Engineer: A glutamate on one strand of the target, the Ecp2 effector protein domain-containing protein from Tuberaceae, touches both a tryptophan and a lysine of our 67-residue minibinder.

Target sequence: MKFLLPIFLILPSITALPPQQVPLRSSGKTSNNTYCATTPESPYYYQARGAASIVTNVFGDKPCLQSSLSQCTSLLKWGSAEIGICGERGYEITCTEVGKYVRSIMEDCKEWVEYRFVTEGLWATNGKPGDEDFRGVFLYHT

Starting binder: DEEEFILVWHLSKAMGFPGLYLMEVWKEYRERRKEKGNKPLTEEEAIKEIKEVIKEVSERIKKEEKQ

This is the structural model for those sequences.
């Protein structure tokens, strides 16, 4: 099984505890450009993986475009997972690149809650949240 | 501050605010902090101000959509 928990979880004792006792990686920036905001209500990991696969393999090298007058555009909703692109209107990267960043988010921000893995965060492709030139990719709950 | 951004994220989600508009909330909160000279806030003060920002941004978006 690809998700046999003992191999993939270095901390198996945490998986037996109630969700409120599992540390959330809500402390902000992790390694690379990732900001984690995982909570018990975050998207299910396997649905985030499905969303990343669709963006990578179905949308492919097509442009993933920030087309909204607001700060972000929704690119895909897949189950409990929603992928967004943020920045100034006109910002774009390939959807293959978006998928790569979503995969980084979902792995870095993955948490065990109840009987499931959940994951939520953002990847900053430029600057940091709040910068005038901030650009990034979000993985959040629909 | 990264911790404040994550707090904004969690509070927005707890209040049912769509993640799509998170950056609108963050931008508004940062602008208000600048107008007040970036004075440090306690966690309690920050939570109160962030909740106010979320509520006001939500009302602004609803008004623009004419729902």

How do the two fit together?

Analyst: All structures and binding outcomes here are computational estimates, with none measured. That glutamate is Glu120. The binder's first helix lies against it and the target's Ala37 and Leu122, while the following loop and second helix reach the target's Cys72 and Pro129.

Engineer: The first design is Leu11Met/Leu20Val. The binder's Leu11, in the first helix, has no lasting target contact, while Leu20, in the loop, rests on the target's Cys72, Thr73 and Ser74. What happens?

Analyst: Predicted affinity increases, making this the current lead. Val20 keeps those partners, Met11 makes no steady contact, and the binder's Trp9 trades the target's Phe138 for Tyr140. The smaller valine may let the binder settle differently, but neither substitution can be credited alone.

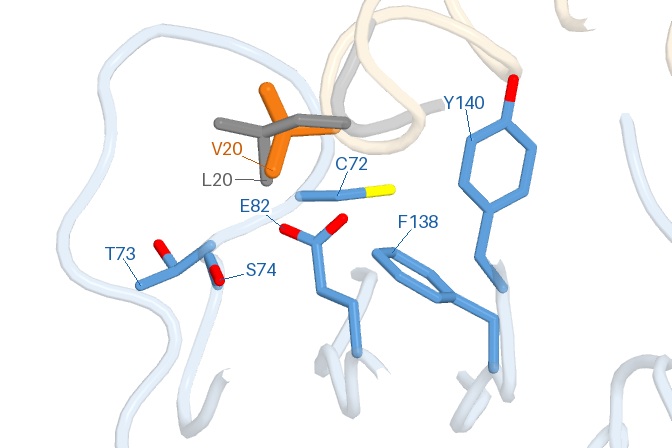
Leu20Val near the target's Cys72, Thr73 and Ser74, with the old side chain gray, the new one orange and target residues blue. Only one of the repeated predictions is pictured each time, with dashes for its possible hydrogen bonds; a bond that most other predictions lack is treated as absent in the text.

Engineer: What about Lys13Phe? This first-helix lysine forms a salt bridge with the target's Glu120, lies against Tyr140, and hydrogen-bonds to Tyr140 and His141 through backbone atoms.

Analyst: It is expected to be a much weaker binder. Phe13 touches the target's Glu41 and His141 and keeps the backbone bond to Tyr140, but the salt bridge disappears. An uncharged ring is probably a poor partner for these glutamates.

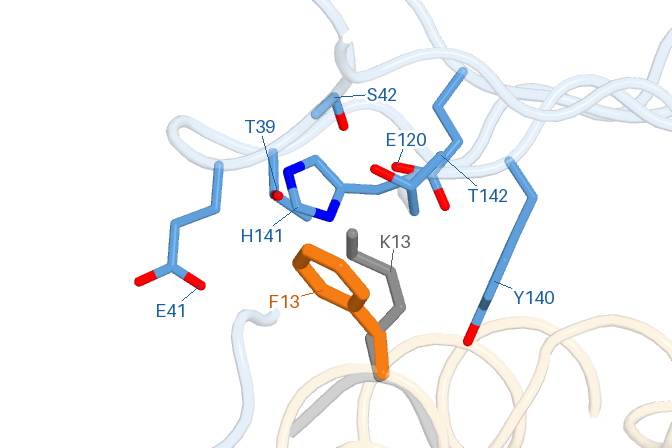
Lys13Phe beside the target's Glu41, Glu120, Tyr140 and His141.

Engineer: And Tyr21Arg/Glu44Tyr? The binder's loop residue Tyr21 leans on the target's Ser70, and Glu44, in the third helix, has no regular target contact.

Analyst: Predicted affinity is essentially unchanged, so the current lead stays. Arg21 still meets Ser70, and Tyr44 finds no partner. The binder's Lys13 switches its hydrogen bonds to the target's Thr39 and Ser42, with no evident net benefit.

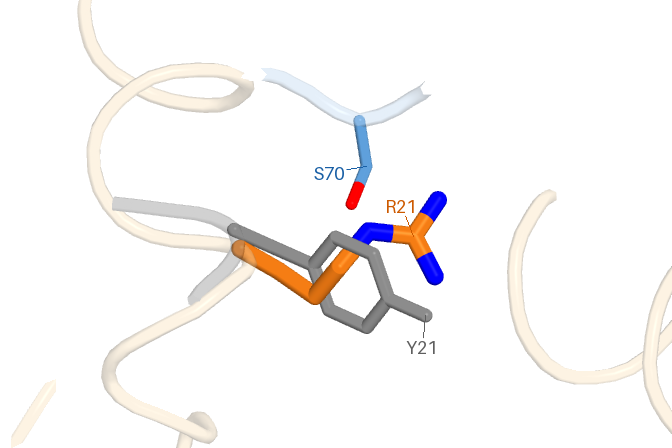
Tyr21Arg next to the target's Ser70.

Engineer: Pro18Leu changes a loop residue that only grazes the target's Tyr140 and Thr142. How does it fare?

Analyst: The substitution is computed to be unfavorable. Leu18 just brushes Tyr140, and the binder's Lys13 exchanges its bond to the target's His141 for one to Thr39. Those contacts explain little, though proline's rigidity may help shape the loop.

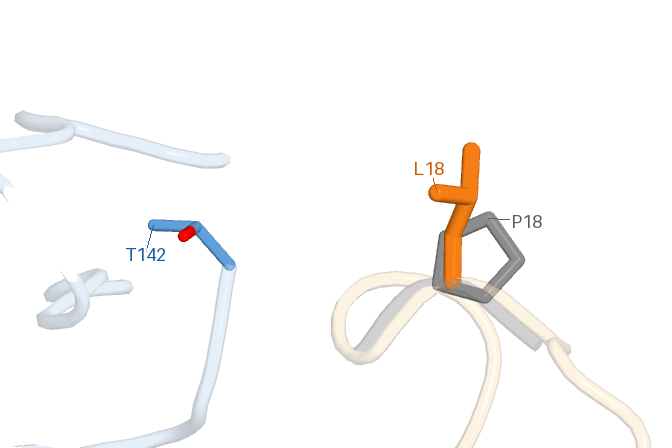
Pro18Leu near the target's Thr142.

Engineer: Take Lys13Val/Val20Glu. The binder's Lys13 pairs with the target's Glu120, and Val20 sits on Cys72, Thr73 and Ser74.

Analyst: Predicted affinity decreases. Val13 touches Tyr140 and His141 but cannot form a salt bridge. Glu20 keeps only Cys72 from its patch and brings negative charge close to the target's Glu82. Either the lost attraction or the new repulsion could be responsible.

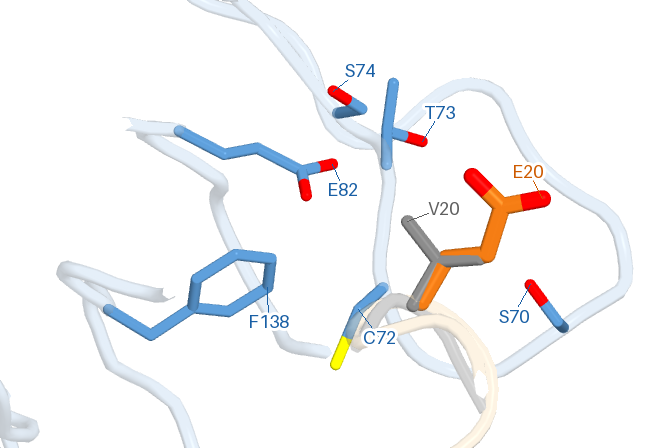
Val20Glu among the target's Cys72, Thr73, Ser74 and Glu82.

Engineer: What does Glu24Ala/Lys51Arg do? Glu24, in the binder's second helix, contacts the target's Ser70 and Gln71. Lys51, in the third, has no persistent contact.

Analyst: The pair is computed to be neutral and is not kept. Ala24 hardly reaches Ser70, and Arg51 stays off the interface, suggesting that the glutamate's contacts contribute little.

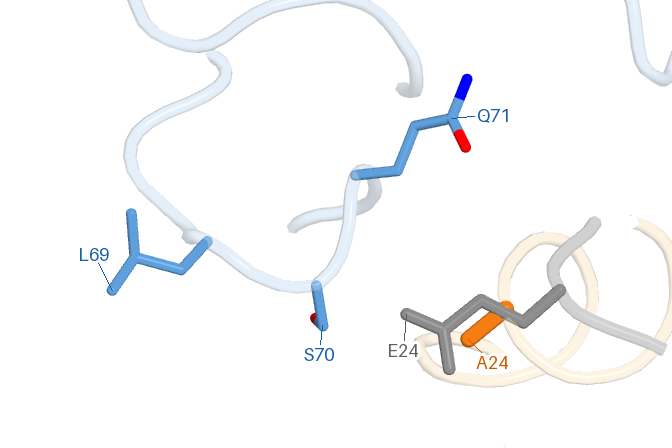
Glu24Ala beside the target's Ser70 and Gln71.

Engineer: In the first helix, Phe5 lies against the target's Pro129. What comes of Phe5His?

Analyst: Predicted affinity falls sharply, and the binder has no reliable modelled placement, so there are no new contacts to describe. Aromatic faces often pack well against proline, and the smaller, more polar histidine may be unable to replace that hydrophobic surface.

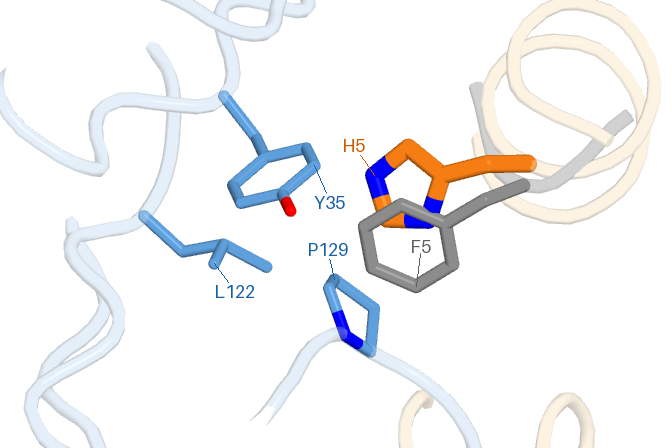
Phe5His with the target's Tyr35, Leu122 and Pro129.

Engineer: How about Lys13Tyr, again replacing the lysine that contacts the target's Glu120, Tyr140 and His141?

Analyst: This design is expected to be a weaker binder. Tyr13 hydrogen-bonds to the target's Glu41 and rests against it and His141. That bond may explain why the predicted loss is milder than with phenylalanine, but it apparently cannot replace the salt bridge.

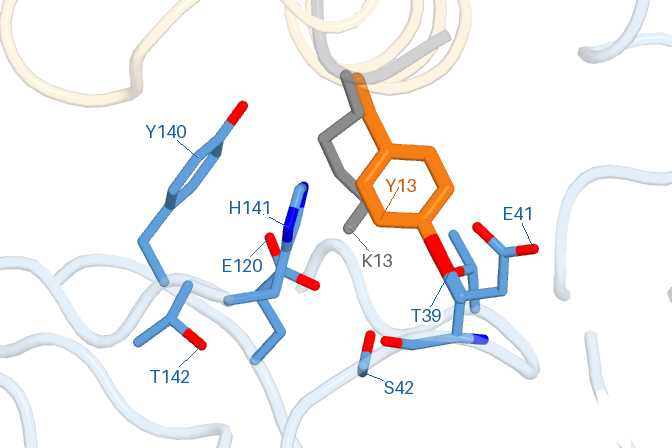
Lys13Tyr near the target's Glu41, Glu120 and His141.

Engineer: Ile6Leu/Ser12Pro alters two first-helix residues. Ile6 meets the target's Ala37, and Ser12 skims Tyr140. What is the prediction?

Analyst: It is computed to be strongly unfavorable. Leu6 touches Ala37 and the target's Ser27, Pro12 has no steady partner, and the binder shifts, separating its Glu2 from the target's Tyr35. Proline lacks the backbone hydrogen that a helix needs, so it is the likelier cause, though the two substitutions are not separated.

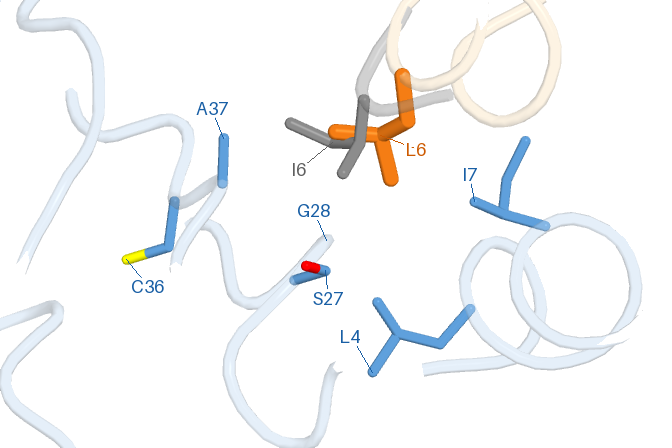
Ile6Leu near the target's Ser27, Gly28 and Ala37.

Engineer: Consider Met23Asn. This second-helix methionine nestles among the target's Gln71, Cys72, Cys86, Pro129 and Phe134.

Analyst: Predicted affinity drops. Asn23 hydrogen-bonds to Gln71 and the backbone of the target's Gly130 and still touches Phe134, but it loses the cysteines and the proline. This largely nonpolar pocket seems to value a long hydrophobic side chain above added hydrogen bonds.

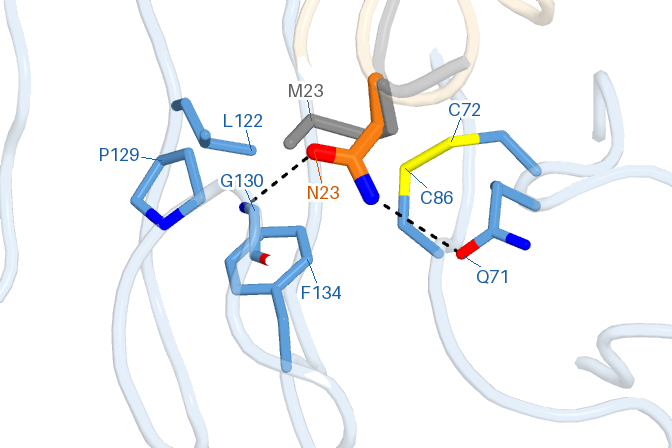
Met23Asn among the target's Gln71, Cys72, Cys86, Pro129, Gly130 and Phe134.

Engineer: And Trp9Ile? This first-helix tryptophan covers the target's Ala37, Glu120, Gly121, Leu122 and Tyr140, and hydrogen-bonds to Glu120.

Analyst: A far weaker binder is expected, with no dependable bound arrangement. Isoleucine is hydrophobic too, but it lacks both the broad ring and its hydrogen-bond donor. Glycine has no side chain, so the surface over Gly121 plausibly needs something large and flat to fill it.

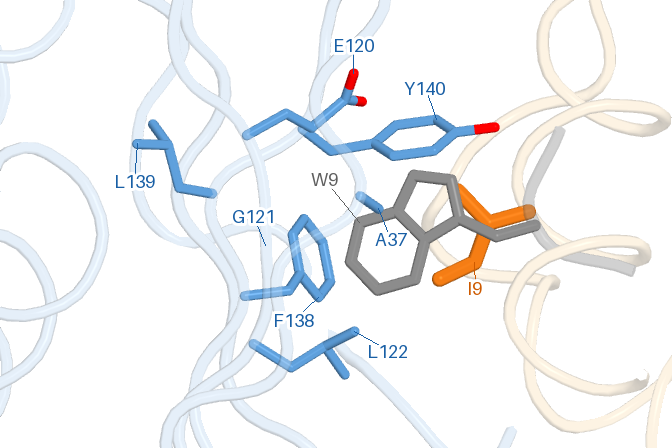
Trp9Ile against the target's Ala37, Glu120, Gly121, Leu122 and Tyr140.

Engineer: What about Ser12Met, where the first-helix serine makes only glancing contact with the target's Tyr140?

Analyst: It is computed to be favorable and becomes the current lead. Met12 also just grazes Tyr140. The binder's Lys13 moves its hydrogen bonds to the target's Thr39 and Ser42, but the same switch accompanies the neutral Tyr21Arg/Glu44Tyr, so contacts do not explain the gain. Methionine favors helices more than serine does, which may help.

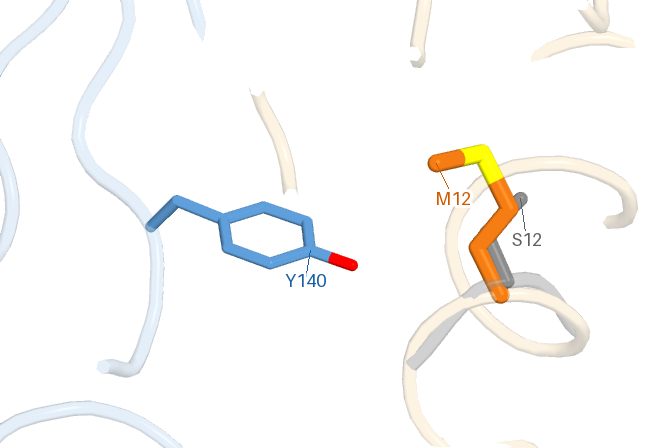
Ser12Met beside the target's Tyr140.

Engineer: Glu3, near the start of the first helix, has no stable target contact. What does Glu3Asn bring?

Analyst: Predicted affinity holds about level, and the substitution is left out. Asn3 has no steady partner either, although the binder's Ile6 registers a contact with the target's Ala37. The charge at position 3 appears to matter little.

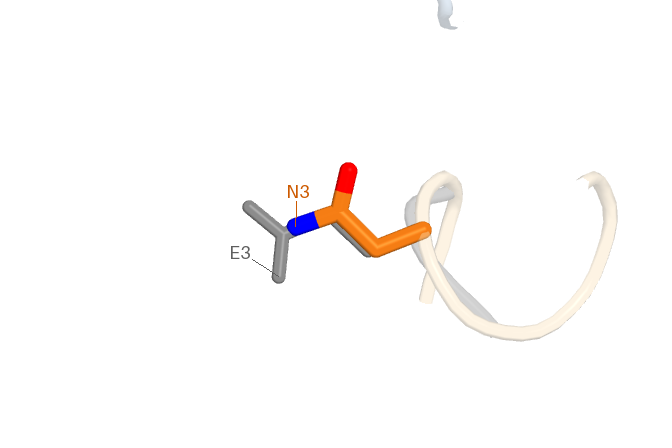
Glu3Asn, with no target residue close enough to be drawn.

Engineer: How does Met12Ala/Val20Lys compare? The binder's Met12 brushes the target's Tyr140, and Val20 lies on Cys72, Thr73 and Ser74.

Analyst: It is expected to be a weaker binder. Ala12 still skims Tyr140, while Lys20 has only faint contacts and no salt bridge to the target's Glu82. Looser loop packing could be the cause, but so could losing methionine. Alanine also favors helices, so if position 12 contributes, helix preference is not the whole story.

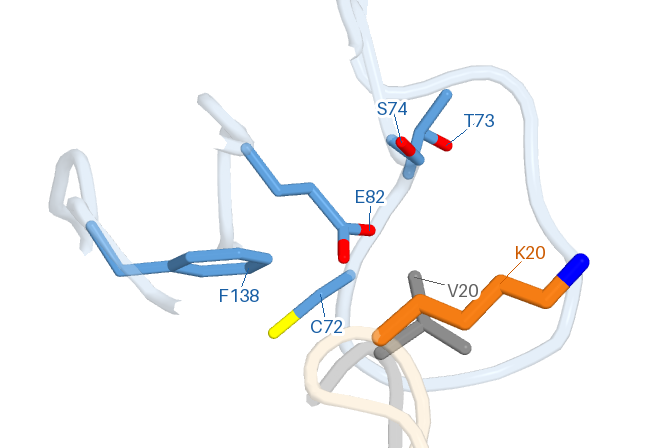
Val20Lys near the target's Cys72, Ser74, Glu82 and Phe138.

Engineer: And Lys13Arg? In the current lead, the lysine pairs with the target's Glu120, hydrogen-bonds to Thr39 and Ser42, and lies against Tyr140 and His141.

Analyst: Predicted affinity rises, and this is now the current lead. Arg13 preserves the salt bridge and the packing, and hydrogen-bonds to the backbone of the target's Glu41 in place of Thr39 and Ser42. Its longer reach and broad charged tip probably suit this site, retaining the charge that phenylalanine, tyrosine and valine lack.

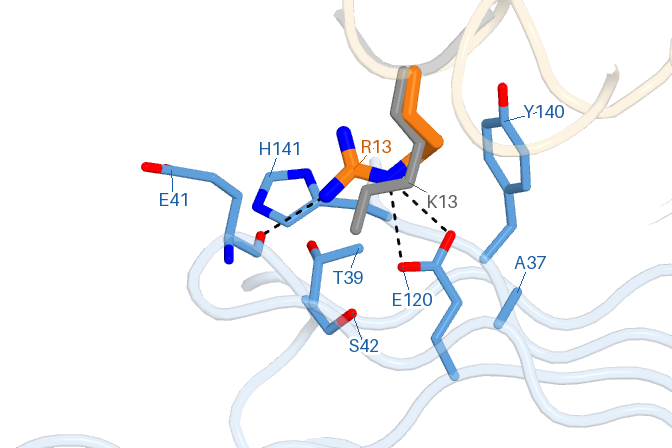
Lys13Arg among the target's Glu41, Glu120, Tyr140 and His141.

Engineer: Glu24Lys reverses the charge of a second-helix residue that now scarcely touches the target's Ser70. What follows?

Analyst: It is computed to be neutral and is not carried forward. Lys24 is just as peripheral, and a new backbone hydrogen bond from the binder's Val20 to Ser70 brings no clear gain. Together with the alanine design, this suggests that position 24 is tolerant.

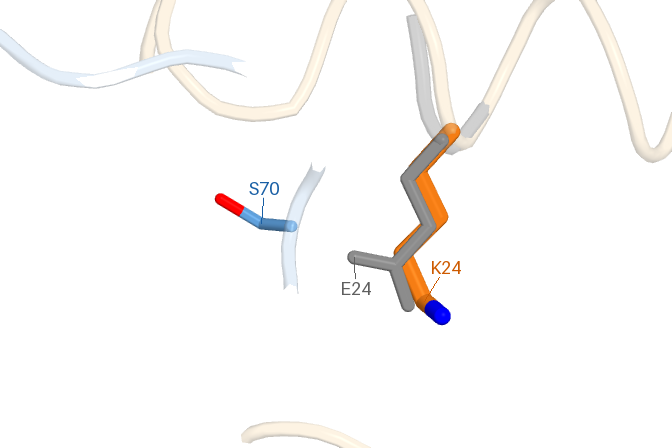
Glu24Lys next to the target's Ser70.

Engineer: Which design comes out best overall?

Analyst: The one carrying Leu11Met/Ser12Met/Lys13Arg/Leu20Val. It is expected to be a much stronger binder than the starting design, and its interface is modelled with confidence.

Final binder: DEEEFILVWHMMRAMGFPGVYLMEVWKEYRERRKEKGNKPLTEEEAIKEIKEVIKEVSERIKKEEKQ

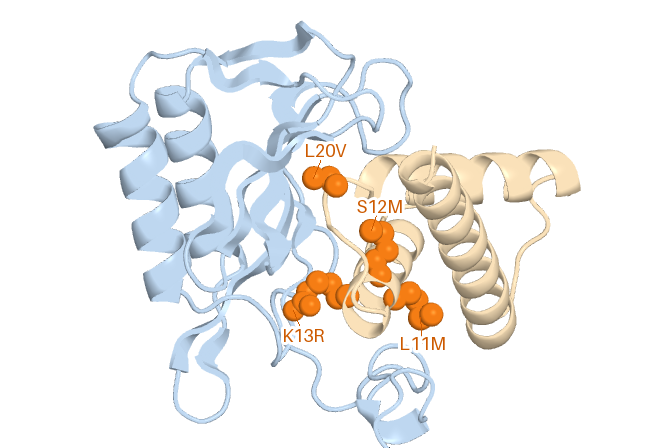
The final complex, with the target pale blue, the binder pale orange and side chains that differ from the start as orange spheres.

Engineer: What does this target want from a binder?

Analyst: The predictions favor a first helix with Phe5 against the target's Pro129, Trp9 spread over Gly121 and bonded to Glu120, and a positive residue at 13, preferably arginine, pairing with that glutamate. They also favor a long hydrophobic side chain, Met23, in the pocket by the target's Cys72 and Phe134. Methionine at binder position 12 and proline at 18 are preferred for less certain reasons. A compact nonpolar residue appears to suit position 20, though it only changes alongside other substitutions. Positions 3, 21, 24, 44 and 51 accept the replacements tried.

The predictions argue against smaller or more polar side chains at 5, 9 and 23, and against losing the charge at 13. More tentatively, they discourage either charge at 20 and a proline in the middle of the first helix.